The target is a HicB-like antitoxin, a toxin-antitoxin system domain-containing protein from bacteria.

Target sequence: MGDSVIADLVTNHRLKYSRLLVEIFMKAELTAIIERATEGGYWAICPEISGANGQGETIEEAKENLELAIQLIIEDRMADIRRGITEDAIEETILIP

Starting nanobody, with residues numbered sequentially along the chain: QVQLVESGGGSVQAGGSLRLSCAASGRTSSLPVTAWFRQAPGKERENVAVILLGGGFTYYAESVKGRFTISRDNAKNTVYLQMNSLKPEDTAVYYCAARNPSGGSLLRESGYAYWGQGTQVTVSS

The two are predicted to dock like this:
Amino acid sequence: MGDSVIADLVTNHRLKYSRLLVEIFMKAELTAIIERATEGGYWAICPEISGANGQGETIEEAKENLELAIQLIIEDRMADIRRGITEDAIEETILIP
Amino acid sequence: QVQLVESGGGSVQAGGSLRLSCAASGRTSSLPVTAWFRQAPGKERENVAVILLGGGFTYYAESVKGRFTISRDNAKNTVYLQMNSLKPEDTAVYYCAARNPSGGSLLRESGYAYWGQGTQVTVSS
Repeated sequence: MGDSVIADLVTNHRLKYSRLLVEIFMKAELTAIIERATEGGYWAICPEISGANGQGETIEEAKENLELAIQLIIEDRMADIRRGITEDAIEETILIP
Repeated sequence: QVQLVESGGGSVQAGGSLRLSCAASGRTSSLPVTAWFRQAPGKERENVAVILLGGGFTYYAESVKGRFTISRDNAKNTVYLQMNSLKPEDTAVYYCAARNPSGGSLLRESGYAYWGQGTQVTVSS
């Protein structure tokens, strides 16, 4: 029994037949550089995502806040792009080895 | 359990300003993500602004950029929406919302689990 998501095949012109054929394990890894802040606590940045940062009293909090910042940056970019594309545009997923 | 209460709505003439408040209460009132949404009559609820607790990152819908400012007072567990240069098309019920603990989209209604009852903003020409 494969891990198929048949319902996704009808929602939006993405890989609709391909999702039935492919279940893969993928990892998307980004870098967090974490330093102790001068005023106390921790400061995290992601060199792959310009402008992303997070702060927290613990390393874990700083990382979690960095993750939220990255998500917001990406969602903001996607919202801006989607305002500018045509209705017949094709959105595909790629994997970065 | 988190409860959100909006206040500060009302009626103003076009060009005016209002400041909305969203007070959070409950066990621990710190919320990592808080957003404002609005719903005009006959329309779907739409995102207006988002603020992240850590780092202070914000997002604004294109229709409100430069006019609205979202901000936070952590000591009061309160998020604000300063609305300047108001237009009749800003007329709507405004809701504050806090993110699903399990995650989800930061810009879509489906990513939010806790909602206030809403406060009406009416802008007349």

All structures here are computed, and so is every verdict on whether a mutation strengthens, weakens or maintains binding; nothing was measured.

The first variant carried Leu52→Trp, in the binder's CDR2. It is expected to reduce affinity greatly, so the starting nanobody remained the working design. Leu52 had nestled against Leu68, Ala69 and Leu72, a nonpolar patch on a target helix. Trp52 could not be placed with confidence, so its contacts can't be read. Tryptophan is also nonpolar but much larger, so a likely reason is lack of room.

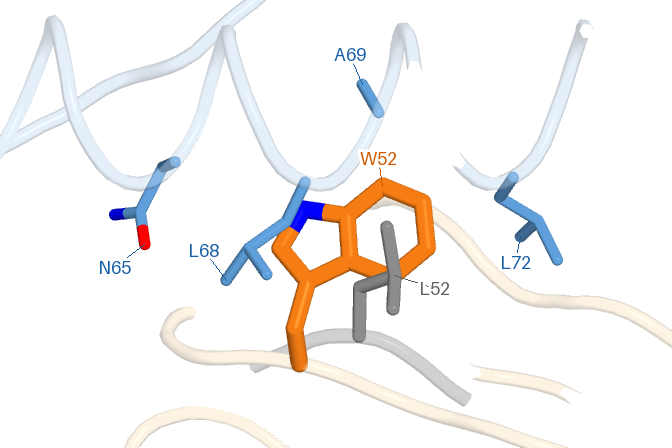
Close-up of Leu52→Trp, with the old side chain in gray, the new one in orange and target residues Asn65, Leu68, Ala69 and Leu72 in blue. These views use one predicted model apiece and draw its polar contacts as dashes; a bond that most other predictions lack is treated as absent in the text.

Next came Tyr59→Leu, also in CDR2. A large loss of affinity is predicted, and the mutation was dropped. Tyr59 had lain against the target's Leu72 and Asp76, one nonpolar and one acidic. The model gave no trustworthy position for Leu59. Leucine has neither the aromatic ring nor the hydroxyl group of tyrosine, and that loss may explain the result.

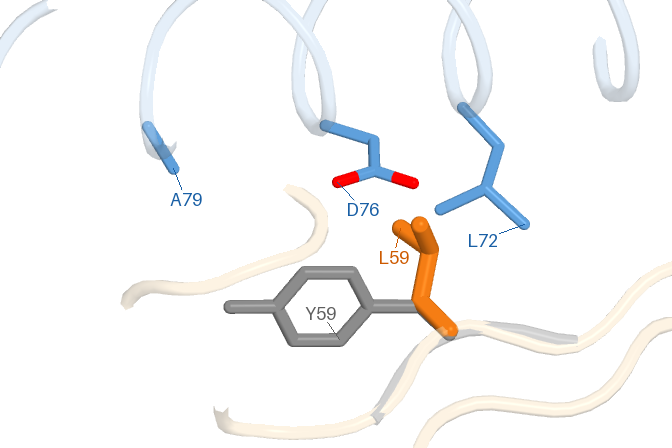
Close-up of Tyr59→Leu, laid onto the earlier design's pose, with target residues Leu72, Asp76 and Ala79.

Two mutations were then made together: Val33→Ser in CDR1 and Phe57→Asp in CDR2. The pair is expected to reduce affinity greatly, and neither was kept. Val33 had touched the target's Leu68, while Phe57 had covered Gly51, Ala52, Asn53, Ala69 and Ile73. Neither replacement was placed reliably. Asp57 brings a negative charge to a target face that already holds several acidic residues, which may have hurt, but this variant cannot separate the two mutations.

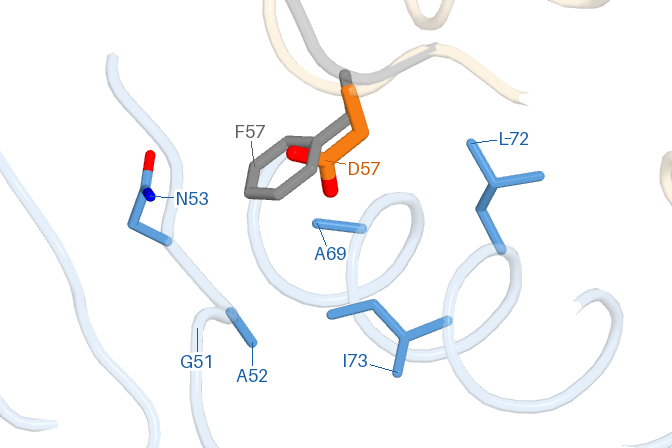
Close-up of Phe57→Asp, laid onto the earlier design's pose, with target residues Gly51, Ala52, Asn53, Ala69, Leu72 and Ile73.

In CDR3, Arg108→Lys swapped one positively charged side chain for another. This variant is expected to enhance affinity, and it became the working design. Neither Arg108 nor Lys108 held a lasting contact with the target, so the modelled contacts do not explain the gain.

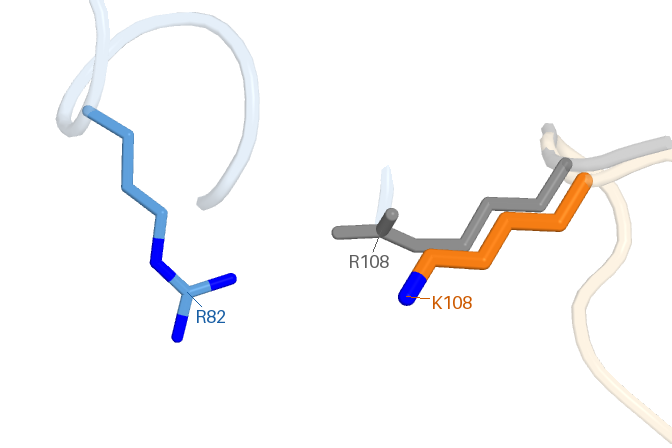
Close-up of Arg108→Lys, with target residue Arg82.

Pro32→Lys followed, in CDR1. Affinity is again predicted to improve, and Lys32 was carried forward alongside Lys108. Pro32 had made only slight contact with the target's Leu68. Lys32 rested on that leucine more fully and formed a salt bridge with Glu61, while the binder's Pro101 settled against Glu64. The likely benefit is a positive charge placed beside an acidic stretch of the helix.

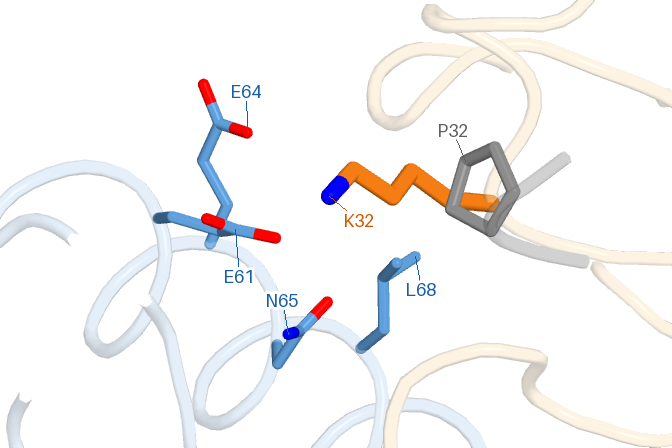
Close-up of Pro32→Lys, with target residues Glu61, Glu64, Asn65 and Leu68.

Phe57→Asn returned to CDR2, this time with Val33 intact. Predicted affinity was about unchanged, so the working design stood. Phe57 had made broad contact with Gly51, Ala52, Asn53 and Ala69. Asn57 kept only Ala69 from that packing, but its side chain hydrogen-bonded to the backbone of Gly51 and Asn53. The new polar contacts probably offset the lost nonpolar ones.

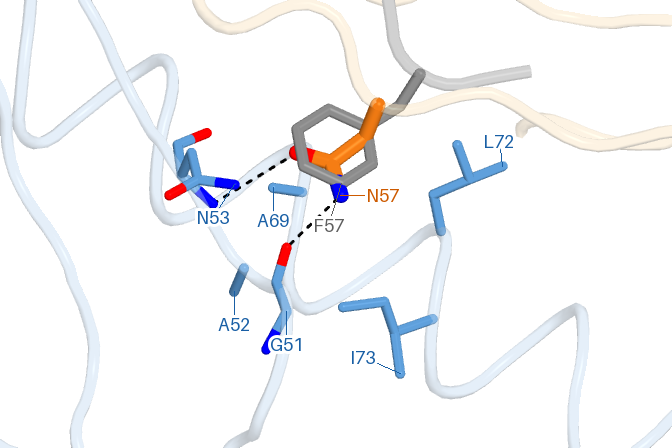
Close-up of Phe57→Asn, with target residues Gly51, Ala52, Asn53, Ala69, Leu72 and Ile73.

Glu109→Pro altered a CDR3 residue with no lasting target contact before or after. The variant is expected to bind far more weakly and was set aside. The changes appeared elsewhere: Lys32 lost its contact with Leu68, and the binder's Glu62 lost a salt bridge with the target's Arg83, though Phe57 gained contact with Leu72. Proline is rigid and uncharged, so it may have disturbed the binder itself, but the contacts alone do not settle this.

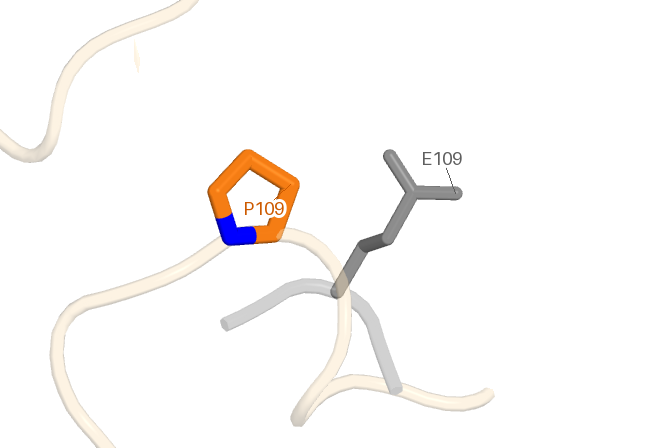
Close-up of Glu109→Pro, where no target residue is close enough to be drawn.

Two positions earlier in the same loop, the mutation was Leu107→Pro. Here too the model predicts a large drop in affinity, and leucine was retained. Leu107 had sat against the target's Glu75; Pro107 had no dependable placement. Proline is smaller and stiffer than leucine, so it may fail to recreate that contact.

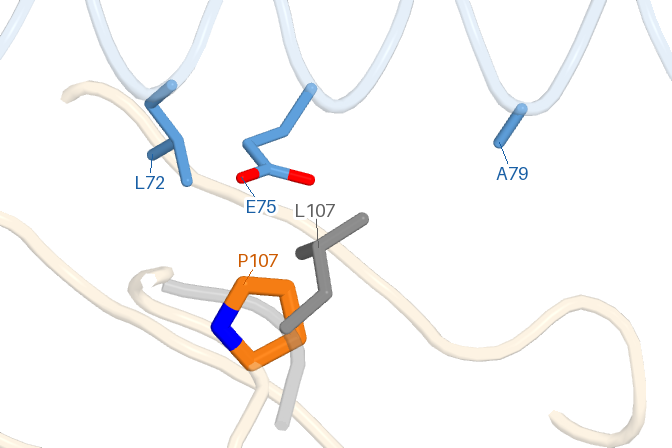
Close-up of Leu107→Pro, with target residues Leu72, Glu75 and Ala79.

Leu52→Gln put a polar side chain of similar length at the CDR2 position tried earlier with tryptophan. It is expected to reduce affinity, though less drastically than tryptophan did, and it was not adopted. Gln52 hydrogen-bonded to the backbone of Asn65 and still touched Leu68, but contact with Ala69 and Leu72 disappeared. One polar bond seems not to have repaid the loss of nonpolar contact.

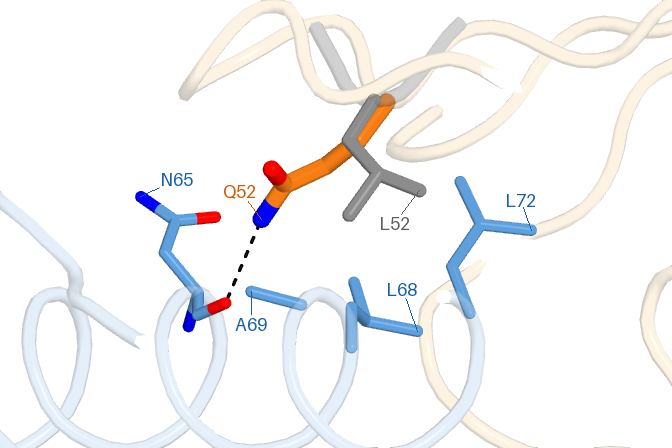
Close-up of Leu52→Gln, with target residues Asn65, Leu68, Ala69 and Leu72.

At CDR1, Val33→Met kept the side chain nonpolar but made it longer. The predicted effect is a large reduction in affinity, so Val33 stayed. Valine had fitted against the target's Leu68, whereas the model was unsure where Met33 would go. The extra length may not fit in this spot.

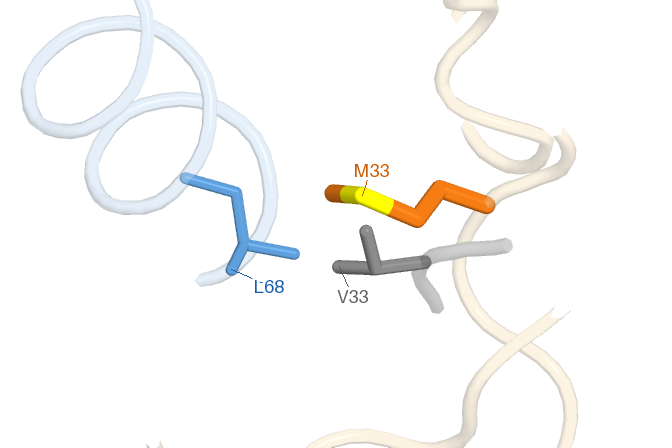
Close-up of Val33→Met, with target residue Leu68.

Phe57→Arg tested a long, positively charged side chain in CDR2. Affinity is expected to stay about the same, and the working design did not change. Arg57 gave up the contacts with Ala52, Asn53 and Ala69, but hydrogen-bonded to the backbone of Gly51 and lay along Leu72 and Ile73. Its length and polarity plausibly let it swap one set of contacts for another of similar worth.

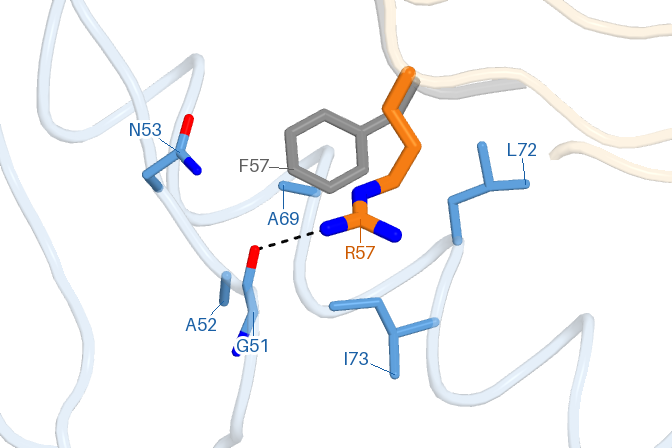
Close-up of Phe57→Arg, with target residues Gly51, Ala52, Asn53, Ala69, Leu72 and Ile73.

Tyr59→Phe removed a single hydroxyl group and kept the aromatic ring. Even so, the variant is expected to bind much less tightly, and Tyr59 was retained. Phe59 still touched both Leu72 and Asp76, while small shifts occurred nearby, including loss of Lys32's contact with Leu68. The missing hydroxyl may leave Asp76 facing a less suitable, wholly nonpolar ring, but the contacts only partly account for so large an effect.

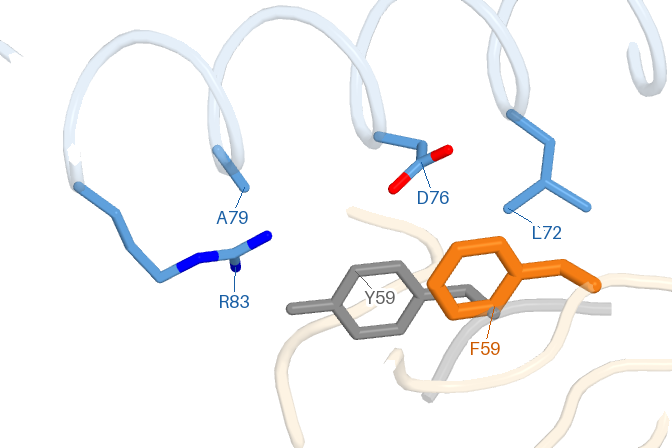
Close-up of Tyr59→Phe, with target residues Leu72, Asp76, Ala79 and Arg83.

Phe57→Asn was then combined with Ser102→Thr in CDR3. The pair is predicted to leave affinity essentially unchanged, and the working design held. Asn57 made the same contacts as when tested alone: hydrogen bonds to the backbone of Gly51 and Asn53, and packing against Ala69. Neither Ser102 nor Thr102 had a steady target contact, which fits the absence of any visible effect.

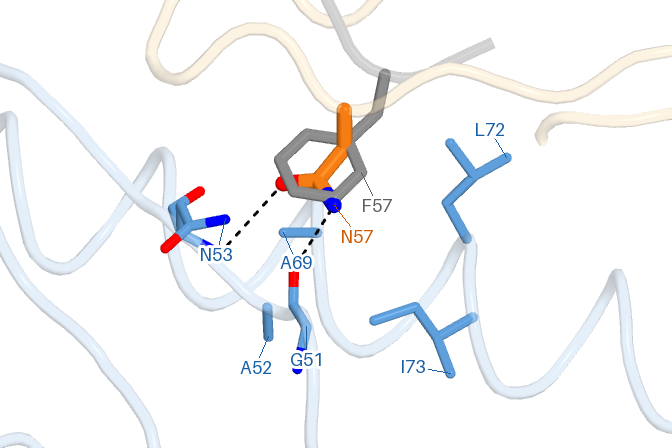
Close-up of Phe57→Asn, with target residues Gly51, Ala52, Asn53, Ala69, Leu72 and Ile73.

Another pair joined neighbouring CDR2 mutations, Gly56→Leu and Phe57→Asn. Together they are expected to enhance affinity, and both entered the working design. Gly56 had no steady target contact; Leu56 covered Trp43 and Asn53, with its backbone hydrogen-bonded to Asn53. Asn57 kept its earlier contacts and added a hydrogen bond to Asn53. Lys32 exchanged its salt bridge with Glu61 for a hydrogen bond to Asn65, and Pro101 left Glu64. Since Phe57→Asn alone had made little difference, the new nonpolar contact from Leu56 probably matters, though Gly56→Leu was never tested by itself.

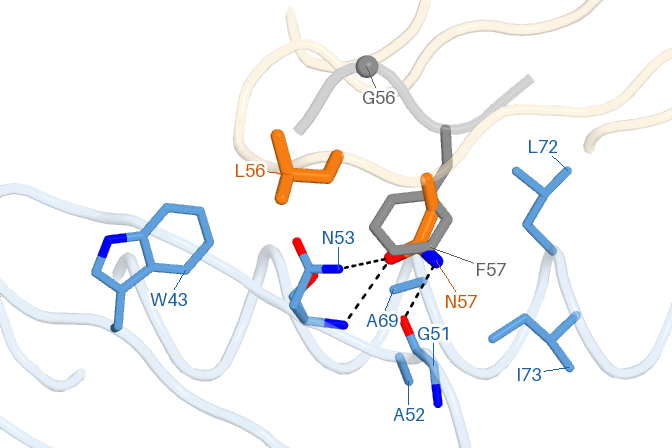
Close-up of Phe57→Asn and Gly56→Leu, with target residues Trp43, Gly51, Ala52, Asn53, Ala69, Leu72 and Ile73.

Leu106→Glu placed an acidic side chain in CDR3. Its predicted consequence is a large loss of affinity, and the mutation was rejected. Leu106 had lain against Gln71 and Leu72, with its backbone hydrogen-bonded to Glu75. Glu106 had no confident placement. A negative charge is a poor substitute for a nonpolar side chain here, particularly near Glu75.

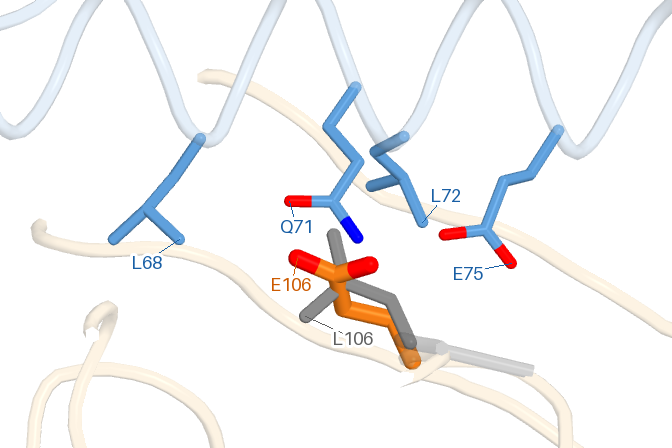
Close-up of Leu106→Glu, laid onto the earlier design's pose, with target residues Leu68, Gln71, Leu72 and Glu75.

Leu52→Trp was made once more, now alongside Lys32, Leu56, Asn57 and Lys108. Affinity is still expected to fall greatly, so Leu52 was kept. As before, leucine's contacts with Leu68, Ala69 and Leu72 gave way to an uncertain placement. The altered surroundings evidently did not make tryptophan acceptable to the model, consistent with its bulk being the problem.

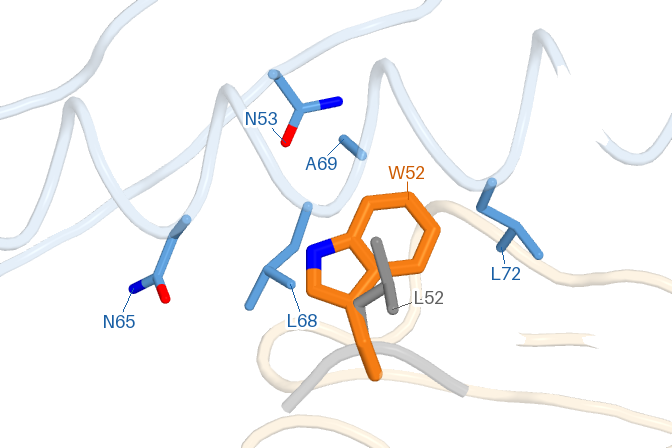
Close-up of Leu52→Trp, with target residues Asn53, Asn65, Leu68, Ala69 and Leu72.

The overall best was therefore the nanobody carrying Pro32→Lys, Gly56→Leu, Phe57→Asn and Arg108→Lys. It is predicted to bind far better than the starting design, with moderate confidence in its modelled interface.

Final design: QVQLVESGGGSVQAGGSLRLSCAASGRTSSLKVTAWFRQAPGKERENVAVILLGGLNTYYAESVKGRFTISRDNAKNTVYLQMNSLKPEDTAVYYCAARNPSGGSLLKESGYAYWGQGTQVTVSS

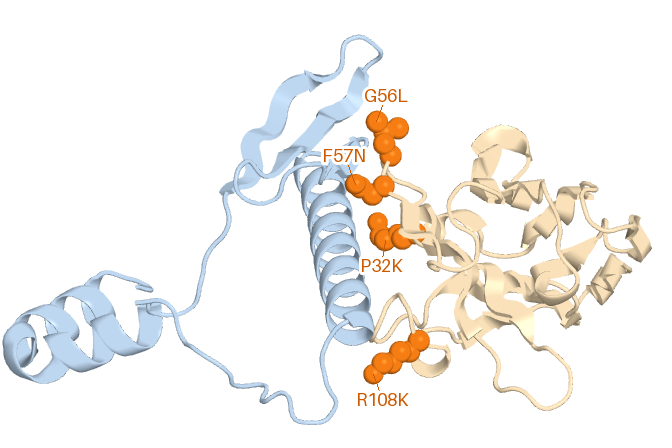
The whole final complex, with the target in pale blue, the binder in pale orange and the side chains that differ from the start as orange spheres.

The predictions favor a binder that covers the target's helix around Leu68, Ala69 and Leu72 with nonpolar side chains of the right size. Leu52 and Val33 serve this patch: tryptophan or glutamine at 52 and methionine at 33 all looked worse, while serine at 33 was tried only together with Asp57. Leu106 should stay nonpolar, and an acid there is best avoided. Tyr59 appears to need both its ring and its hydroxyl beside Leu72 and Asp76.

Around the edge, position 32 favors lysine, close to the helix's acidic residues and Leu68. Position 57 is tolerant: phenylalanine, asparagine and arginine came out about equal, whereas aspartate failed in a pair that leaves its own share unclear. Leucine at 56 looks useful for reaching Trp43 and Asn53, but only in company with Asn57. In CDR3, proline is best avoided at 107 and 109. Lysine is favored over arginine at 108, for reasons the contacts do not reveal.